Q: The target is a PaaX-like C-terminal domain-containing protein from Streptomyces: MVRYLRFFFEAGVDTPLWPEDMDSEYGYPCDLERLPISPALRAELARLSTWYQSSIDWEYPPNPSPWTGLEQQLFKEQAHTALESLRDELGAEWKVRDESLL

The starting binder is a nanobody of 116 residues: QVQLQESGGGLVQAGGSLRLSCVASGRISINAIMVWFRQAPGKERKFVAAIAGGGTRYAESVKGRFTISRDNAKNTVHLQMNSLKPEDTAVYYCHSYTVRTQEEYWGKGTQVTVSS

The two are predicted to dock like this:
């Protein structure tokens, strides 16, 4: 049986992993310790989520992102790498939909 | 359409406390960034505190004295203001912004007056 996850970053949220349903056994957003992934990957997902928070002007959120084009590109590359590592570690019993819009 | 309504403002002596509430009259995304701003007479509107998900942020001038919190079940955000000073006197505005949809909402404000 295949299990589905969604991958996207959100303001104030410390992981980009989400279940399909709000009442999931894995939490909403996912509790990464309930997933079969390494501590290193959990730390990397948390690092990226923290980095994403700096893309928001917290003193007035409707303002344009303070990220440069280079920082945006670096984040996109590292998020993509993390997503591929996630798919590799989860294996074929899981499918991760990339909803990050990166 | 969402409407935000602040309450809990008033007159208080320096050193006192107030608790502001912001109630939304509609569905606000759980992913919205909720912000308190304040505007003193003749001054620009300034950032006070924000909450998004489980994360909070504070202006340096209020850190340690103010606490922002959110009750999603009641569609309400609170600002607990302790150790109030005369310079905290302002109209306090509740603000909501959702990054993905770019939806922005403002409350009408509640007056806070701190007497010396």
């Amino acid at each position: 049986m295949v299990r589905y996850l969604r991958f996207f970053f959100e303001a104030g949220v410390d992981t980009p992993l989400w279940p399909e349903d709000m009442d999931s056994e894995y939490g909403y957003p996912c509790d990464l310790e309930r997933l079969p992934i390494s501590p290193a990957l959990r730390a990397e997902l948390a690092r990226l989520s923290t980095w994403y928070q700096s893309s928001i002007d917290w003193e007035y959120p409707p303002n344009p992102s303070p990220w440069t084009g280079l920082e945006q590109q670096l984040f996109k590359e590292q998020a993509h790498t993390a997503l591929e590592s996630l798919r590799d570690e989860l294996g074929a019993e899981w499918k991760v939909r990339d909803e990050s819009l990166l | 359409q969402v409407q935000l309504q602040e309450s809990g403002g008033g007159l208080v002596q320096a050193g006192g406390s107030l608790r502001l509430s912001c109630v939304a009259s509609g569905r606000i995304s759980i992913n919205a960034i909720m912000v308190w701003f304040r505007q003193a007479p003749g001054k620009e509107r300034k950032f006070v505190a924000a909450i998004a998900g489980g994360g909070t942020r504070y202006a340096e001038s209020v850190k340690g004295r103010f606490t922002i919190s959110r009750d999603n079940a009641k569609n309400t955000v609170h600002l607990q203001m302790n150790s109030l000073k005369p310079e905290d006197t302002a109209v306090y505005y509740c603000h909501s912004y959702t990054v993905r949809t770019q939806e922005e909402y403002w409350g009408k404000g509640t007056q806070v007056t701190v007497s010396s």

How does it sit on the target?

A: Mostly against two loop stretches, E10 to G12 and I56 to P62. In the binder, numbered sequentially rather than by an antibody scheme, CDR1 and CDR2 reach the first stretch and the target's W58, framework residues cover W58 to Y60, and CDR3 meets Y60 to P62. All structures and binding outcomes here are computed, and none is measured.

Q: The first step makes two mutations in the binder's CDR2, G53D and R57K. What happens?

A: The pair is predicted to destabilize the complex severely, and no reliable binding arrangement emerges. G53 only grazes the target's A11, G12 and V13, while R57 rests on its W58. Aspartate adds bulk and charge where there was no side chain, which may be costly, but the two mutations cannot be separated here.

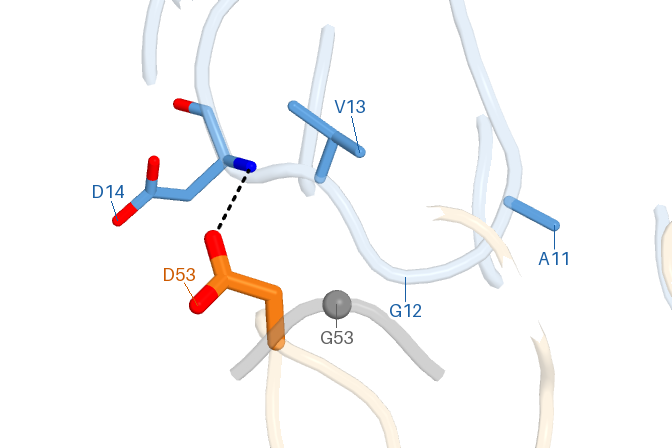
G53D near target A11, G12, V13 and D14, with the old side chain gray, the new one orange and the target's residues blue. Here and below, any dashes link polar atoms that lie close in one sampled model; a bond that most other predictions lack is treated as absent in the text.

Q: What about G53H, with R100I in CDR3?

A: This is far inferior to the start by the score, with the binder's placement uncertain. Histidine puts a ring at the same glycine site. Isoleucine removes the charge of R100, which lightly touches the target's F8, E10, E99 and L101. Either could be responsible.

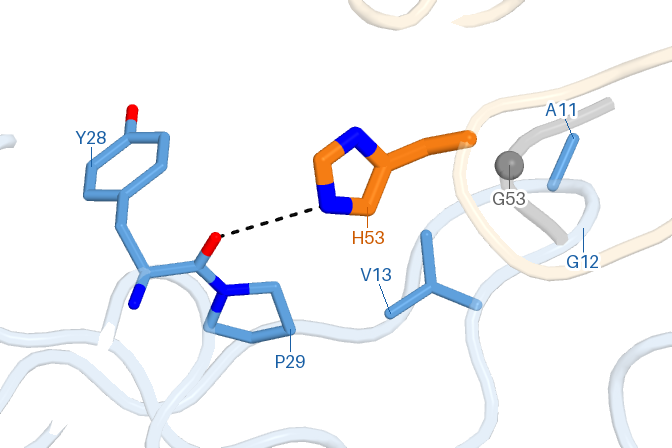
G53H near target A11, G12, V13, Y28 and P29.

Q: And N31P in CDR1, with E104R in CDR3?

A: The predicted effect is strongly negative, leaving no trustworthy model of the complex. N31 lies against the target's E10, and E104 hydrogen-bonds to its Y60 and touches P62. Proline may constrain CDR1 awkwardly, and arginine cannot accept a hydrogen bond as glutamate does.

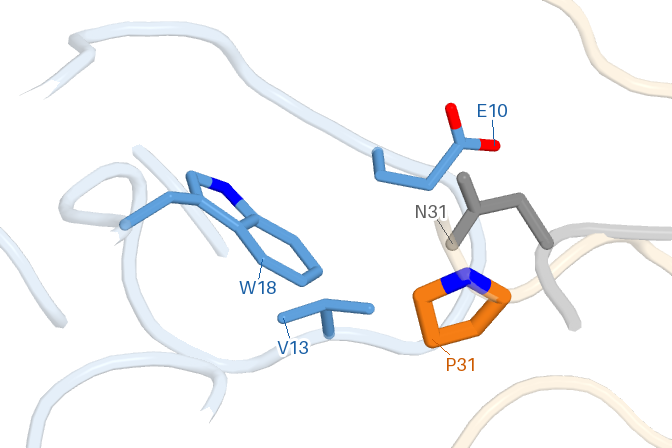
N31P near target E10, V13 and W18.

Q: How do G55I and R57W, both in CDR2, fare?

A: They are predicted to stabilize the complex, and this design becomes the running best. Where G55 only brushed the target's G12, isoleucine packs against G12 and the helix residue Q53. W57 stays on the target's W58, as arginine did, though the binder's F47 loses contact with it. The added nonpolar surface at 55 is a plausible cause, but it is not tested alone.

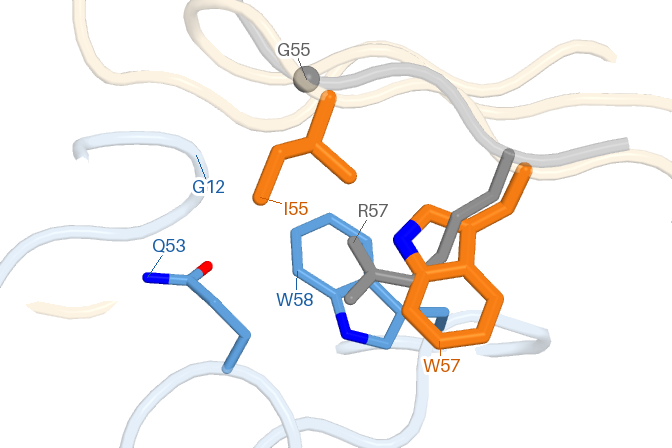
G55I and R57W with target G12, Q53 and W58.

Q: Building on that, what do N31Y and the CDR2 mutation A52P do?

A: The variant is far inferior to the running best by the score. Y31 extends from the target's E10 to V13 and W18, and P52 keeps alanine's contacts with A11 and W58. However, the backbone hydrogen bond between binder G54 and target G12 disappears, as does the contact of I55 with target Q53. Both losses are in CDR2, suggesting that proline distorts that loop.

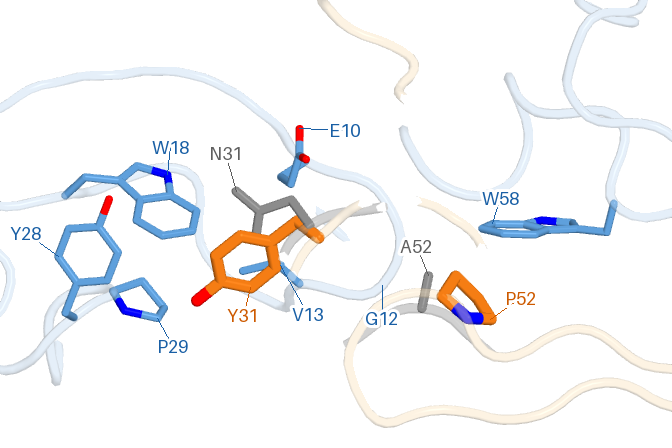
N31Y and A52P with target E10, G12, V13, W18, Y28, P29 and W58.

Q: What of Y97S and E104I in CDR3?

A: They are predicted to destabilize the complex greatly, and the binder finds no dependable position. Y97 lies against the target's P61 and P62, a favorable kind of pairing between an aromatic ring and prolines that serine cannot supply. Isoleucine also cannot make the hydrogen bond from E104 to target Y60. Both losses may matter.

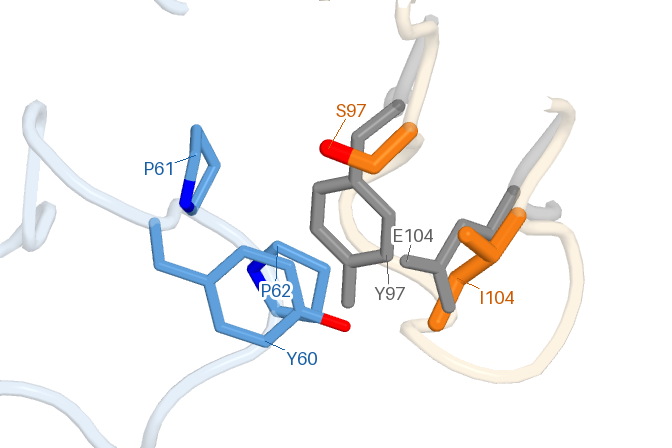
Y97S and E104I, overlaid on the earlier design's pose, with target Y60, P61 and P62.

Q: Suppose CDR2 takes A50F and A52I.

A: The predicted effect is large and negative, with no credible docked structure. A50 just reaches the target's W58, and A52 sits against both A11 and W58. These alanines may occupy spaces too tight for larger side chains, however well nonpolar groups suit tryptophan in general.

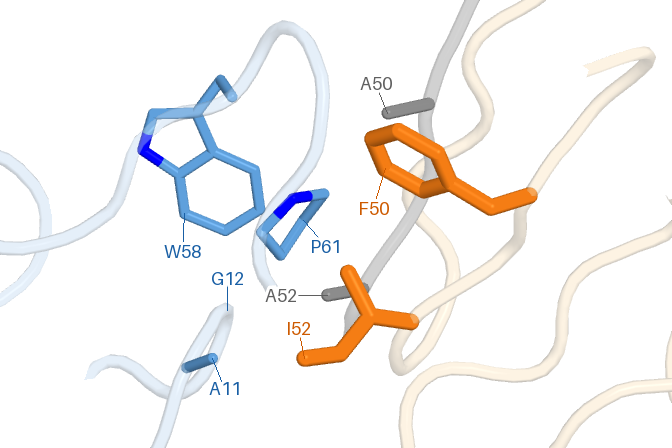
A52I and A50F near target A11, G12, W58 and P61.

Q: What does W57K do alone?

A: It is superior by the score and is carried into the running best, alongside G55I. Lysine packs on the target's W58 just as tryptophan did, and the binder's I55 now reaches W58 too. A slender, flexible chain may leave its neighbor more room, and a positive charge can sit favorably by an aromatic ring. This also makes G53D the likelier culprit in the first step.

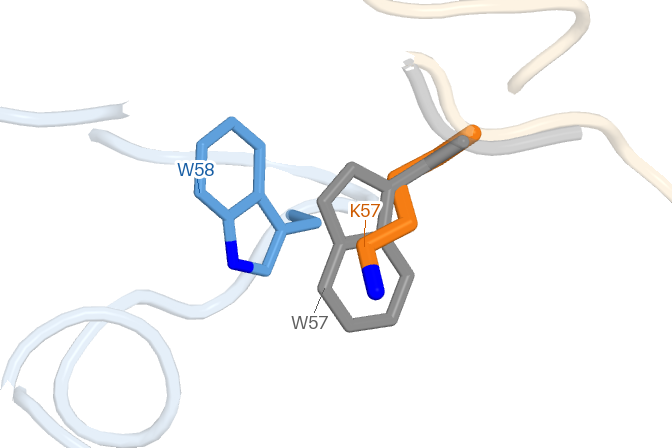
W57K beside target W58.

Q: Next come A52K and R100L. What is the result?

A: The pair is predicted to destabilize the complex heavily, and its geometry is unresolved. In the running best, R100 packs on the target's F8 and E10, forms a salt bridge with E99 and hydrogen-bonds to that residue's backbone, despite the like charge of target R6 nearby. Leucine can make neither polar link, and lysine may crowd the site at 52.

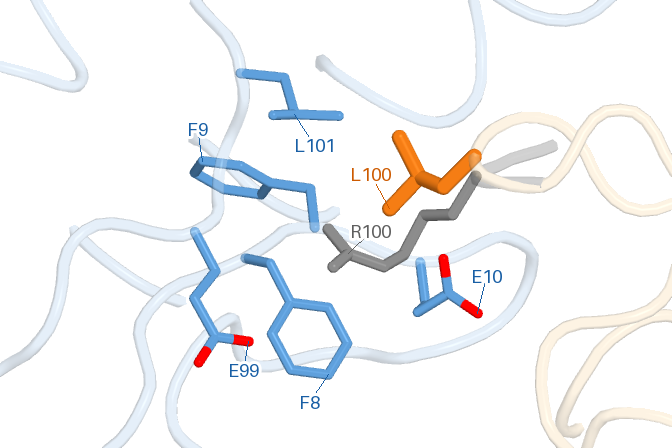
R100L, overlaid on the earlier design's pose, with target F8, F9, E10, E99 and L101.

Q: And R100L paired with I30L in CDR1?

A: By the score it is far inferior, again without a reliable placement. I30 touches the target's Y28, and leucine changes its shape while keeping it nonpolar. Losing arginine's links to target E99 seems the larger chemical change, although I30L is not cleared.

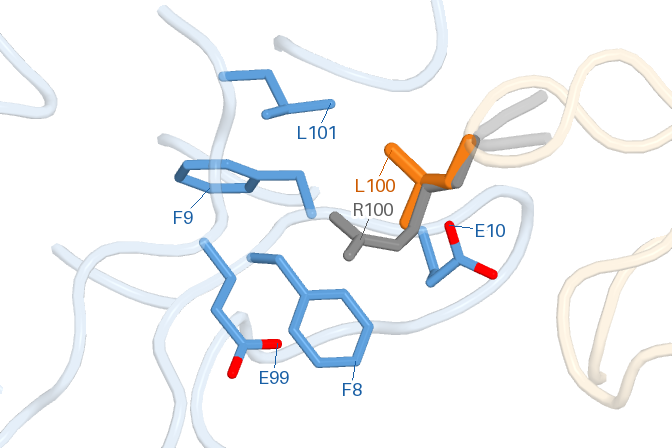
R100L, set on the earlier design's pose, near target F8, F9, E10, E99 and L101.

Q: What about Y97I with R100Y?

A: The predicted effect is sharply negative, and no convincing complex forms in the model. Isoleucine takes away the flat ring that meets the target's P61 and P62. Tyrosine at 100 can donate a hydrogen bond, but lacks the positive charge that suits the target's acidic E10 and E99.

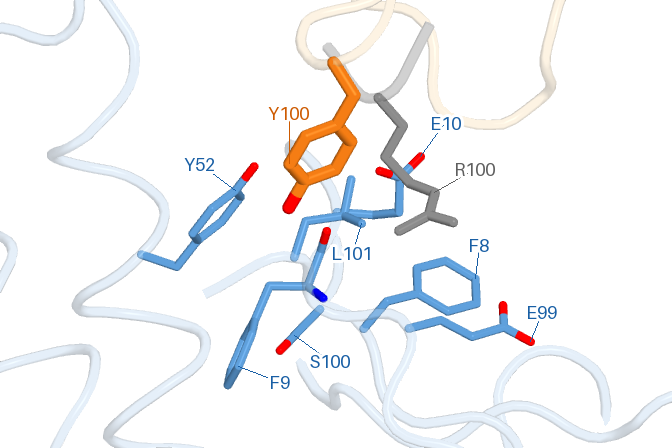
R100Y, overlaid on the earlier design's pose, with target F8, F9, E10, Y52, E99, S100 and L101.

Q: How does H95Q in CDR3 compare?

A: The predicted effect is about neutral, so the running best stands. Glutamine keeps histidine's contact with the target's P62, suggesting that a ring is not essential here. The binder's V99 gains contact with target I56, and its W106 with target Y60, without a clear benefit.

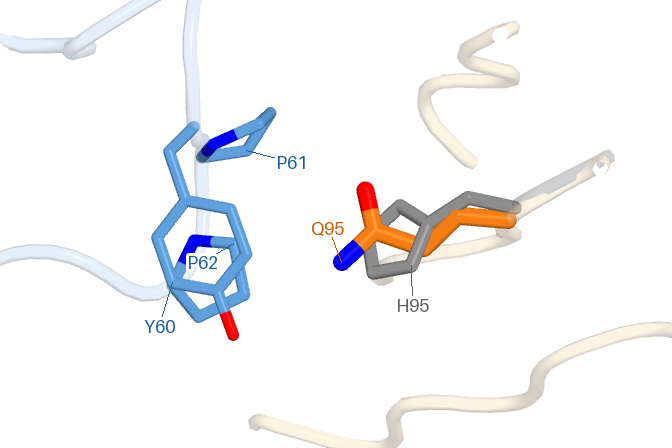
H95Q with target Y60, P61 and P62.

Q: What happens with N31Y and the CDR2 mutation G54F?

A: Together they are predicted to stabilize the complex, and both join the running best. N31 packed only on the target's E10, whereas Y31 also covers V13, W18 and Y28. F54 retains the backbone hydrogen bond to target G12 and adds packing on G12, V13 and D14. The rings probably help by covering more surface around V13, though their shares are unknown. The result also points toward A52P as the trouble in the earlier pairing.

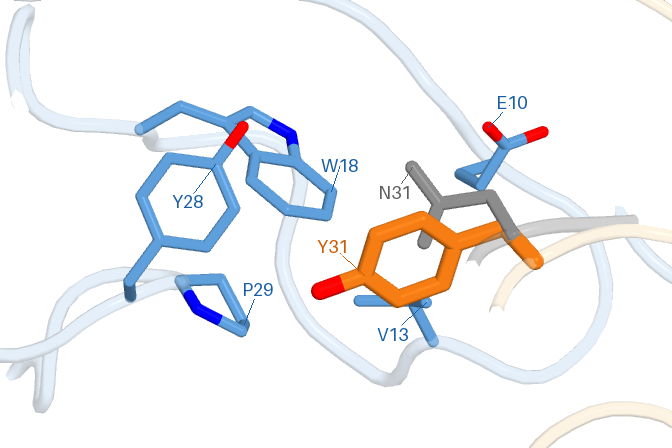
N31Y with target E10, V13, W18, Y28 and P29.

Q: From there, what do G53L and K57S do?

A: They leave the design far inferior by the score. G53 only skimmed the target's G12, and leucine now packs on V13. Meanwhile the binder's Y31 loses its packing on target V13 and Y28, gaining a hydrogen bond to Y28, and F54 leaves target D14. Leucine may be displacing these neighbors. Serine also scarcely reaches the target's W58, giving up lysine's packing.

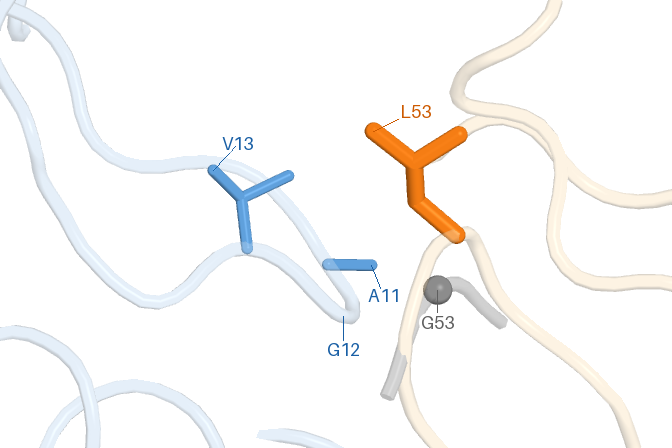
G53L near target A11, G12 and V13.

Q: And G53Y with R100T?

A: This pair is predicted to destabilize the complex by a wide margin. Y53 reaches the target's G12, V13, W18 and P29, but Y31 again trades its packing on V13 and Y28 for a hydrogen bond to Y28, and F54 stops packing on G12. T100 has no persistent contact, where arginine held target F8, E10 and the E99 backbone. New contacts at 53 seem to come at the expense of existing ones.

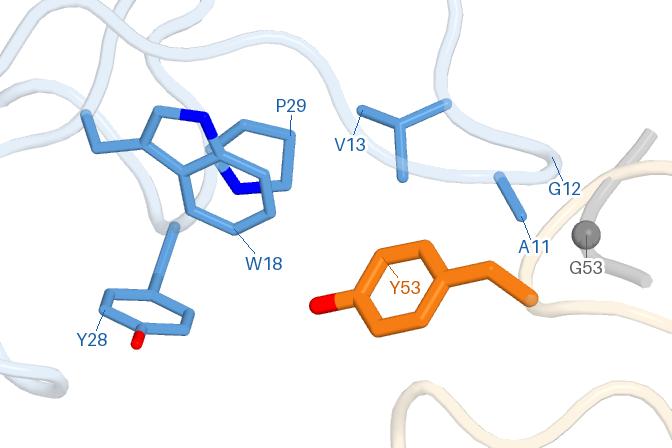
G53Y with target A11, G12, V13, W18, Y28 and P29.

Q: What about R100K with E104Q?

A: The two designs are about level by the score, and the running best is kept. K100 loses arginine's contacts with the target's F8, E10 and E99 and lies near its positively charged R6. Q104 still touches target P62 but drops the hydrogen bond to Y60. The contacts do not explain why this costs so little. It does suggest that those particular bonds are dispensable, and that keeping similar side chains may matter more.

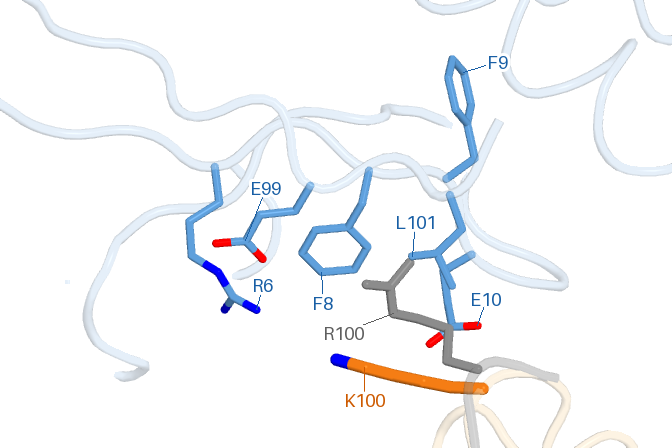
R100K near target R6, F8, F9, E10, E99 and L101.

Q: Which design is best overall?

A: The one carrying N31Y, G54F, G55I and R57K. It is far superior to the start by the score, and its interface is predicted with confidence. Its sequence is: QVQLQESGGGLVQAGGSLRLSCVASGRISIYAIMVWFRQAPGKERKFVAAIAGFITKYAESVKGRFTISRDNAKNTVHLQMNSLKPEDTAVYYCHSYTVRTQEEYWGKGTQVTVSS

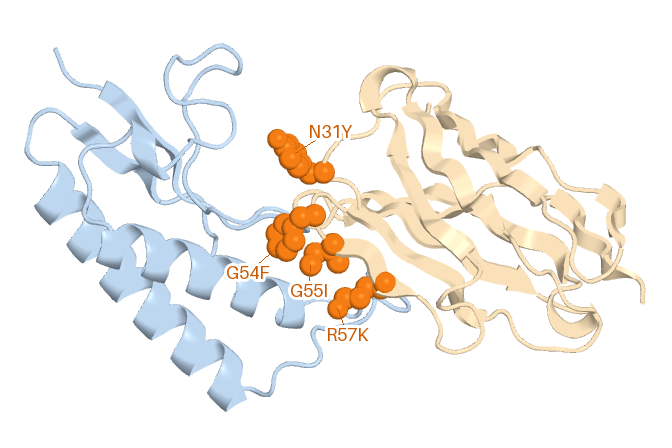
The whole final complex, with the target pale blue, the binder pale orange and the side chains that differ from the start as orange spheres.

Q: What does this target want from a binder?

A: The predictions favor aromatic rings at binder positions 31 and 54 around the target's V13, with the backbone hydrogen bond from 54 to target G12 intact. At the target's W58, they favor nonpolar I55 beside a long, slender K57, which does better than tryptophan. Binder I33, V35, F37 and F47 supply further packing along the target's I56 to P61, though none is varied.

In CDR3, the predictions favor keeping Y97 against the target's P61 and P62, a long positive side chain at 100, and glutamate or glutamine at 104. Histidine and glutamine serve about equally at 95.

They argue against any side chain at G53, larger residues at A50 or A52, proline at 31 or 52, uncharged residues at 100, and arginine or isoleucine at 104. Each of these warnings rests on paired mutations, so the recurring patterns at 52, 53 and 100 carry the most weight.